User: My target is ferrous iron transport protein A from an Acidobacteriota bacterium: MHLVSSSDGHRPLSSLREGEHGVVVEMRAPEPGRADRLLALGVTPGARVTMVQTFPGVVFLCDQTKLAVERRVADAILVGPRWNRS

My starting antibody Fv is: VH: EVQLVESGGGLVQPGGSLRLSCVASGLRYWGYAMSWVRQAPGKGLEWVSAILLIGNKTYYSDSVKGRFTISRDSSMNTLYLQMDSLRVEDTAVYFCARTIYLYDRPSGYYYLRPNYWGQGTLVTVSS VL: QSVVTQPPSVSAAPGQKVTISCSGGSFNDDDIDVSWYQQLPGTAPKLLIYDDDLRRSGIPDRFSGSKSGTSATLDITGLQTGDEADYYCGTSGGITPSLVFGGGTKLTVL

How does it sit?

Reply: All structures and binding outcomes here are computed, not measured. Numbering runs sequentially along each chain; binder residues are marked heavy or light, and unmarked ones are the target's.

Heavy CDR-H1 lies against E26, M27 and the helix bearing A35 and L39. CDR-H3 runs along G42 to R48 and reaches D63. The light chain meets S7, D8 and the tail around R82 and R85.

User: Light I32, in CDR-L1, grazes R85. How does the light I32T variant bind compared with the parent sequence?

Reply: It is predicted to bind about as well, so the parent sequence stays. Threonine makes no steady contact, suggesting the original touch contributes little.

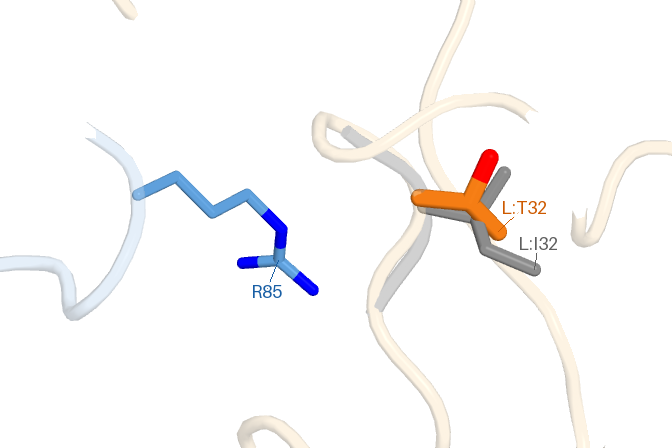
Light I32T near R85, with the old side chain gray, the new one orange and target residues blue. Each close-up shows one of several predicted models, with close polar atoms joined by dashes; some don't hold up in repeat predictions, and the text doesn't count them.

User: Heavy Y116 hydrogen-bonds to S7, and light framework Y50 to the D8 backbone. With heavy Y116S and light Y50M, does binding drop?

Reply: Yes, predicted binding drops sharply. Serine loses S7, methionine merely rests against D8, and heavy R105 lets go of G42 and T44. The lost hydrogen bonds probably matter, though neither replacement is isolated.

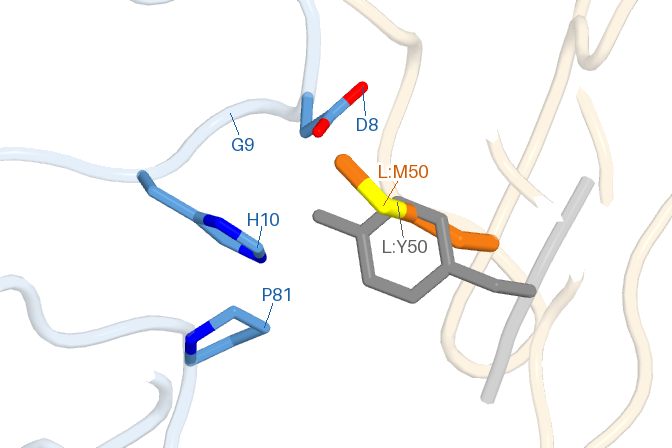
Light Y50M with D8, G9, H10 and P81.

User: Heavy R113, in CDR-H3, brushes D8 and H10. Will the target be bound less tightly after heavy R113K?

Reply: Yes, far less tightly in the prediction. Lysine keeps the charge but has no steady contact. Arginine's broader hydrogen-bonding tip may matter, though such faint contacts hardly explain the loss.

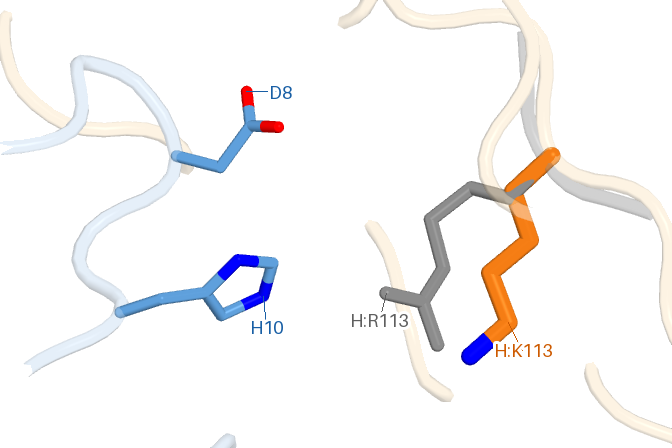
Heavy R113K with D8 and H10.

User: Heavy Y103, in CDR-H3, shares a backbone hydrogen bond with P45. Is heavy Y103L worth synthesizing for tighter binding?

Reply: No, it is expected to bind much worse. The backbone bond survives and heavy Y101 gains contact with P45, so the contacts offer little explanation. Perhaps the ring supports the loop's shape.

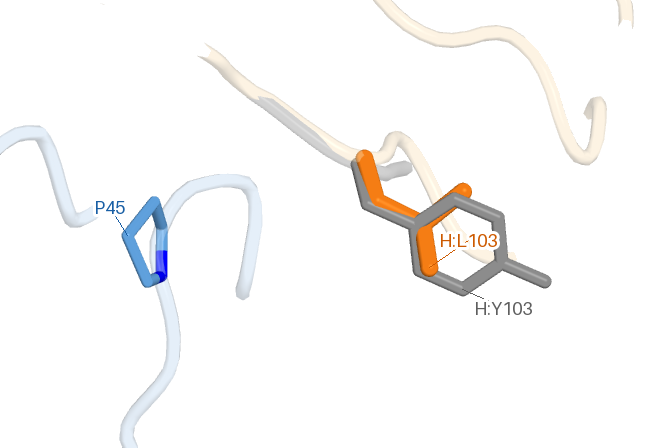
Heavy Y103L beside P45.

User: Heavy W30 bonds to the M27 backbone and nestles against M27, A35 and L39; light D52 skims R85. With heavy W30E and light D52R, does the hold change?

Reply: Yes, the modelled hold weakens. Glutamate keeps the backbone bond but trades that hydrophobic patch for A29. Arginine brings positive charge beside R85, which loses its salt bridge to light D33. Either replacement could be responsible.

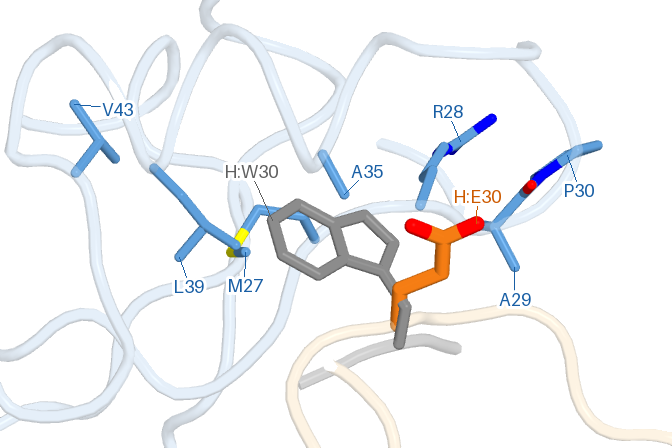
Heavy W30E with M27, A29, A35 and L39.

User: Do heavy W30S and heavy Y103L, at the residues meeting that patch and P45, make a better binder?

Reply: No, a far worse one by prediction, with no reliable placement on the target. Serine probably cannot cover the patch, but heavy Y103L is already damaging alone.

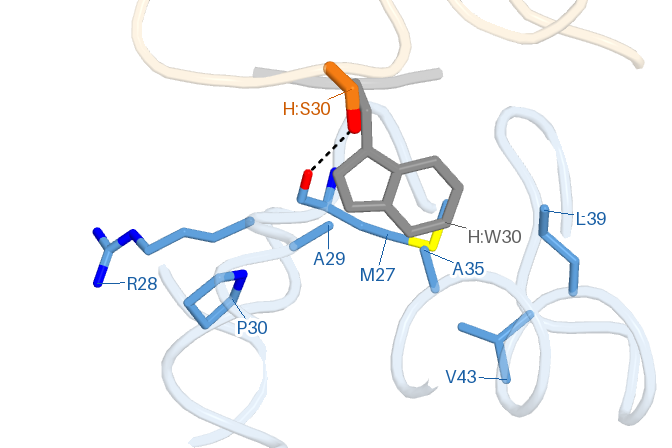
Heavy W30S with M27, A35 and L39.

User: Heavy L102, in CDR-H3, rests on P45 and G46. How does heavy L102Q compare with the parent sequence?

Reply: It is predicted to bind far more weakly, and its position is uncertain. A polar amide probably suits this nonpolar surface poorly.

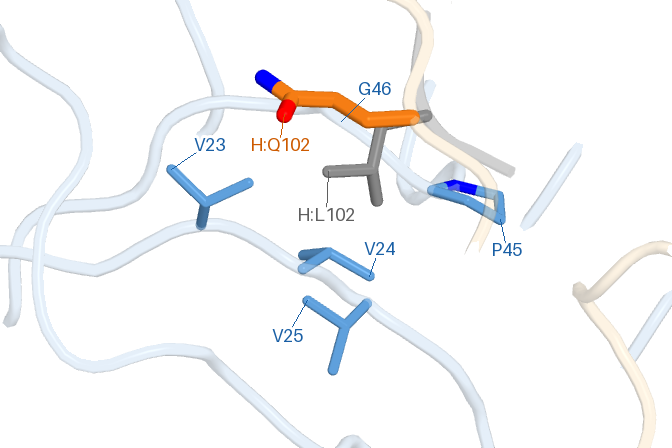
Heavy L102Q, laid onto the parent sequence's pose, with V25, P45 and G46.

User: Heavy D104 forms a salt bridge with R48, and light D33 with R85. Does binding drop with heavy D104E and light D33S?

Reply: Yes, computed binding falls steeply. Glutamate pairs with R85 instead of R48, while serine has no steady contact. Leaving R48 may be the cost, but the two replacements are not separated.

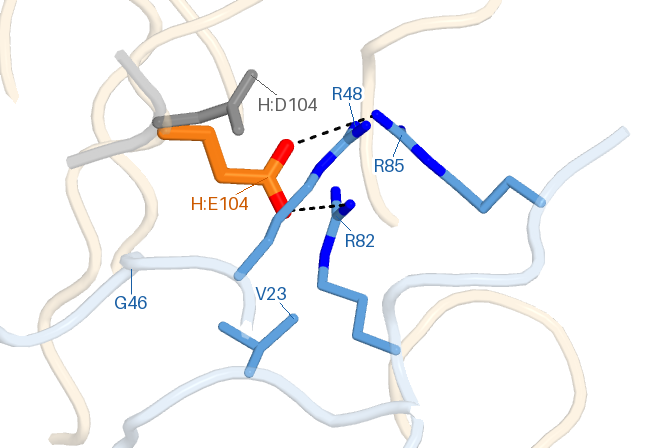
Heavy D104E with R48, R82 and R85.

User: Back to heavy W30, on M27, A35 and L39. Is the target bound less tightly after heavy W30D alone?

Reply: Yes, predicted binding is much looser, with no dependable pose. A small, charged side chain likely cannot replace a large ring on a hydrophobic surface.

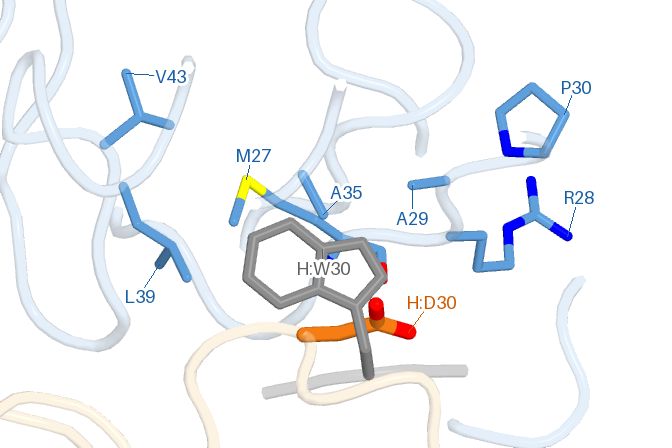
Heavy W30D with M27, A35 and L39.

User: Is heavy D104V, at R48's salt-bridge partner, worth making?

Reply: No, it is expected to bind worse. Valine touches G46 but cannot pair with R48, and heavy R105 loses its hydrogen bond to T44. The aspartate seems to help anchor this loop.

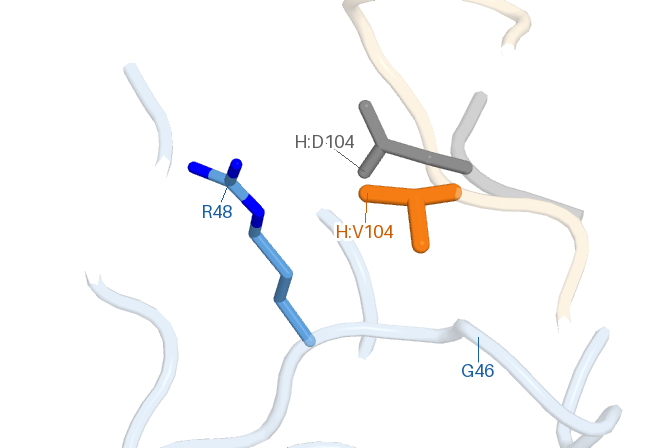
Heavy D104V with G46 and R48.

User: Heavy Y103 bonds to the P45 backbone, and light D33 pairs with R85. Do heavy Y103H and light D33Y change the hold?

Reply: Yes, it holds on better in the model, and this variant becomes the parent sequence. Histidine keeps the backbone bond and an aromatic ring; tyrosine gives up the salt bridge and just grazes W83. These contacts don't explain the gain, and neither replacement can be credited alone.

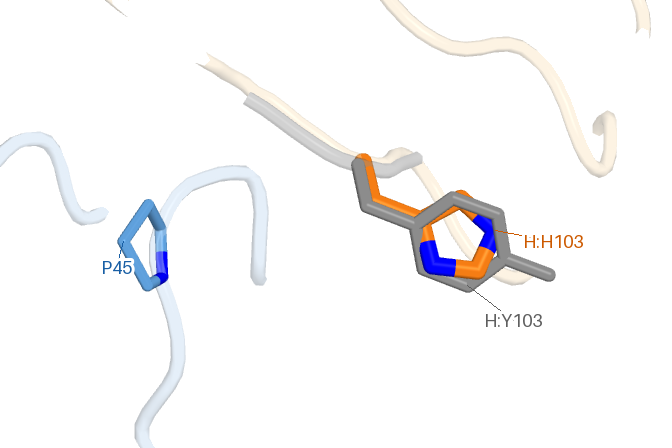
Heavy Y103H beside P45.

User: Now heavy H103 bonds to P45 and light Y33 grazes W83. Do heavy H103R and light Y33E make a better binder?

Reply: No, a much worse one is predicted. The backbone bond persists and light D51 gains a salt bridge with R82, but glutamate finds no steady partner. Losing either ring might be the cause.

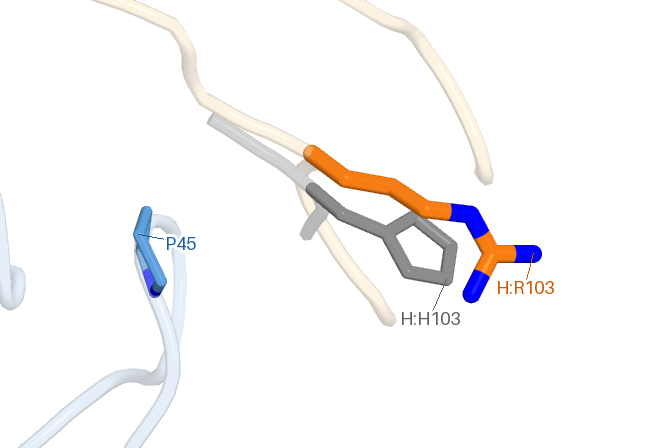
Heavy H103R beside P45.

User: Heavy R28, in CDR-H1, lightly touches the target's own R28. How does heavy R28N compare?

Reply: It is predicted to bind more tightly and becomes the parent sequence. Asparagine hydrogen-bonds to the M27 backbone and rests on P30. Heavy Y29 also reaches P30, and heavy W30 shifts from A35 toward V24 and E26, although heavy R98 loses its salt bridge with E26. A short, neutral side chain probably lets the loop settle while removing repulsion between the arginines.

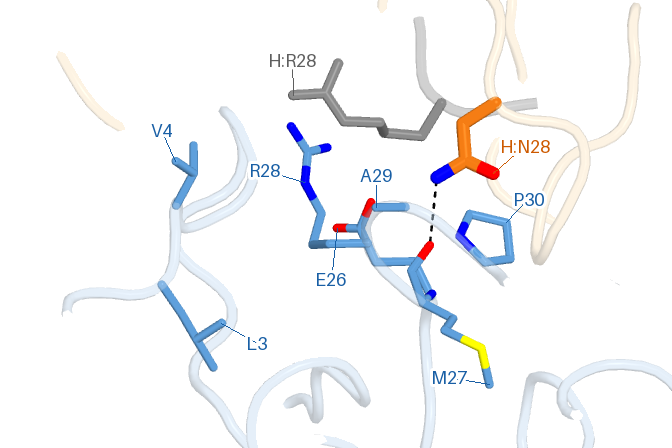
Heavy R28N with M27, target R28 and P30.

User: Heavy N115, in CDR-H3, hydrogen-bonds to D8. Does binding drop with heavy N115S?

Reply: Yes, predicted binding drops. Serine scarcely reaches D8, and light S57 loses its backbone bond with S7. The shorter side chain probably cannot supply the amide's hydrogen bond.

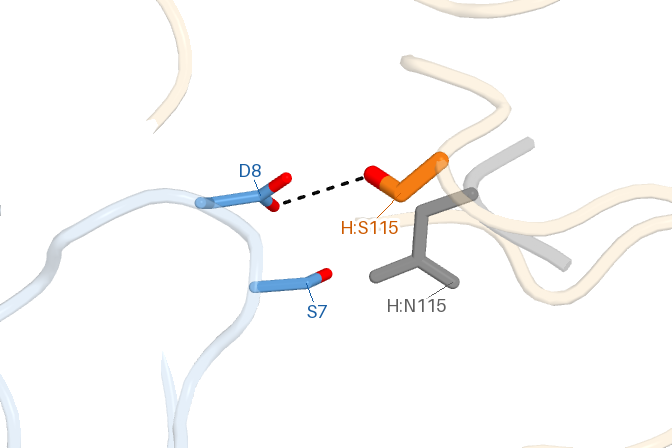
Heavy N115S with S7 and D8.

User: Heavy W30 now spans a surface including V24, M27, L39, V43 and P45; heavy L102 covers V25, P45 and G46. Is binding looser after heavy W30A and heavy L102K?

Reply: Yes, much looser by prediction, and no convincing pose emerges. Alanine removes bulk and lysine puts charge on a nonpolar surface; both plausibly contribute.

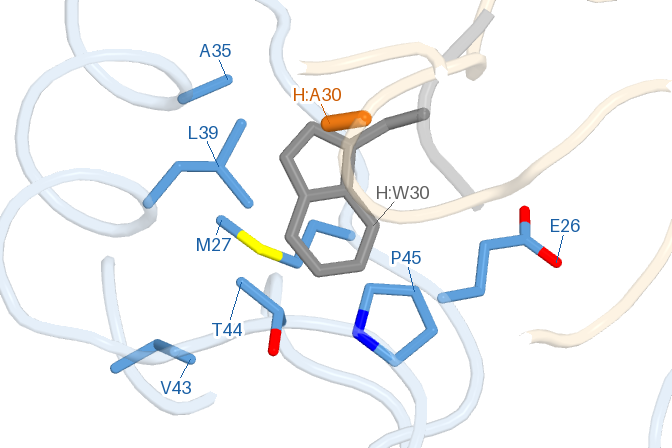
Heavy W30A with M27, L39, V43 and P45.

User: Heavy Y32, in CDR-H1, lies against E26 and hydrogen-bonds to it. Is heavy Y32G worth synthesizing?

Reply: No, weaker binding is expected. Glycine only skims P45, and heavy W30 slips off T44 and P45, even though heavy R98 regains E26. The tyrosine likely both grips E26 and braces the loop.

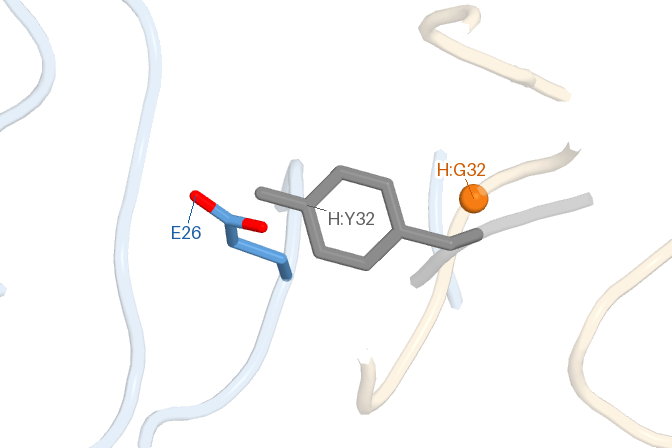
Heavy Y32G beside E26.

User: Heavy H103 still shares its backbone bond with P45. Does heavy H103R alone change the hold?

Reply: Yes, the computed hold weakens. That bond remains, but heavy Y29 leaves P30 and light I32 loses a backbone hydrogen bond to R85. Since leucine also fares poorly here, a ring may shape the loop in ways the contacts don't reveal.

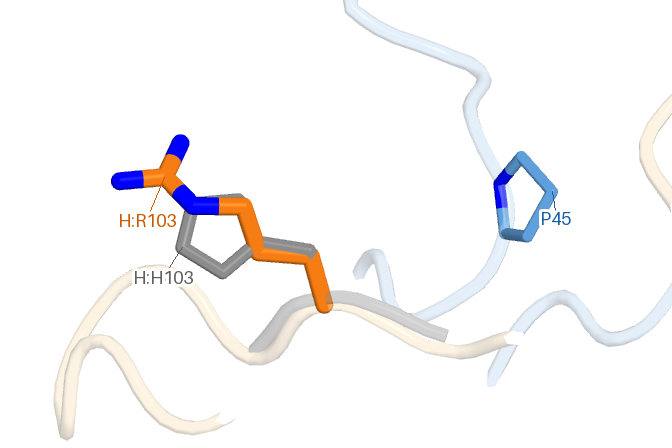
Heavy H103R beside P45.

User: Does heavy N115D, at the amide that hydrogen-bonds to D8, make a better binder?

Reply: No, the prediction is far worse. Aspartate puts negative charge beside D8, and salt bridges vanish between heavy R113 and D8 and between light D52 and R85. Repulsion on top of a lost hydrogen bond probably explains the large drop.

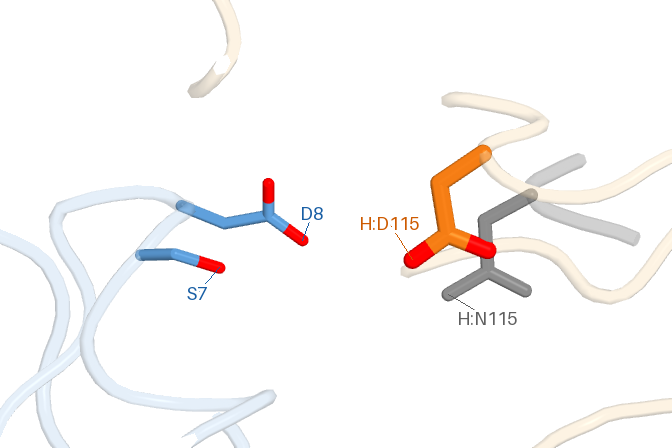
Heavy N115D with S7 and D8.

User: Which design comes out best, and what does this target want?

Reply: The best carries heavy R28N, heavy Y103H and light D33Y: VH: EVQLVESGGGLVQPGGSLRLSCVASGLNYWGYAMSWVRQAPGKGLEWVSAILLIGNKTYYSDSVKGRFTISRDSSMNTLYLQMDSLRVEDTAVYFCARTIYLHDRPSGYYYLRPNYWGQGTLVTVSS VL: QSVVTQPPSVSAAPGQKVTISCSGGSFNDDDIYVSWYQQLPGTAPKLLIYDDDLRRSGIPDRFSGSKSGTSATLDITGLQTGDEADYYCGTSGGITPSLVFGGGTKLTVL

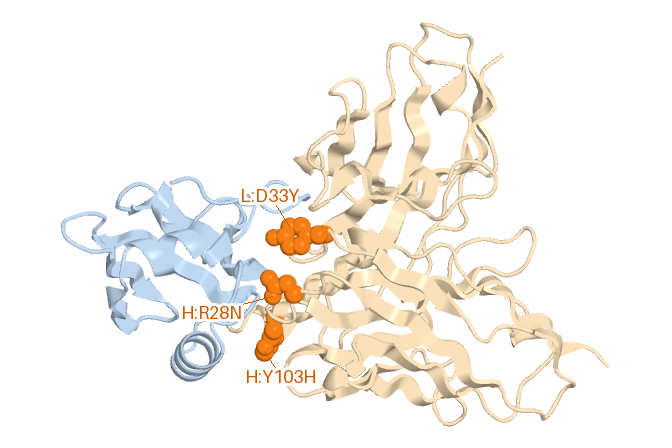
The final complex, target pale blue and binder pale orange, with side chains that differ from the start as orange spheres.

It is predicted to bind better than the starting design, with moderate confidence in the modelled interface.

The predictions favor large nonpolar side chains at the center: heavy W30 over M27, L39 and V43, and heavy L102 on V25, P45 and G46. Around them, they favor a short neutral amide at heavy 28, tyrosine at heavy 32 for E26, and aspartate at heavy 104 for R48. Heavy 103 appears to prefer a ring, with histidine supported only alongside light Y33.

Near D8, they favor the hydrogen-bond donors heavy R113 and heavy N115, and, less certainly, keeping heavy Y116 and light Y50.

They argue against small or polar replacements on the hydrophobic patches, negative charge beside D8, and assuming that a similar side chain, such as lysine for arginine, will serve equally well.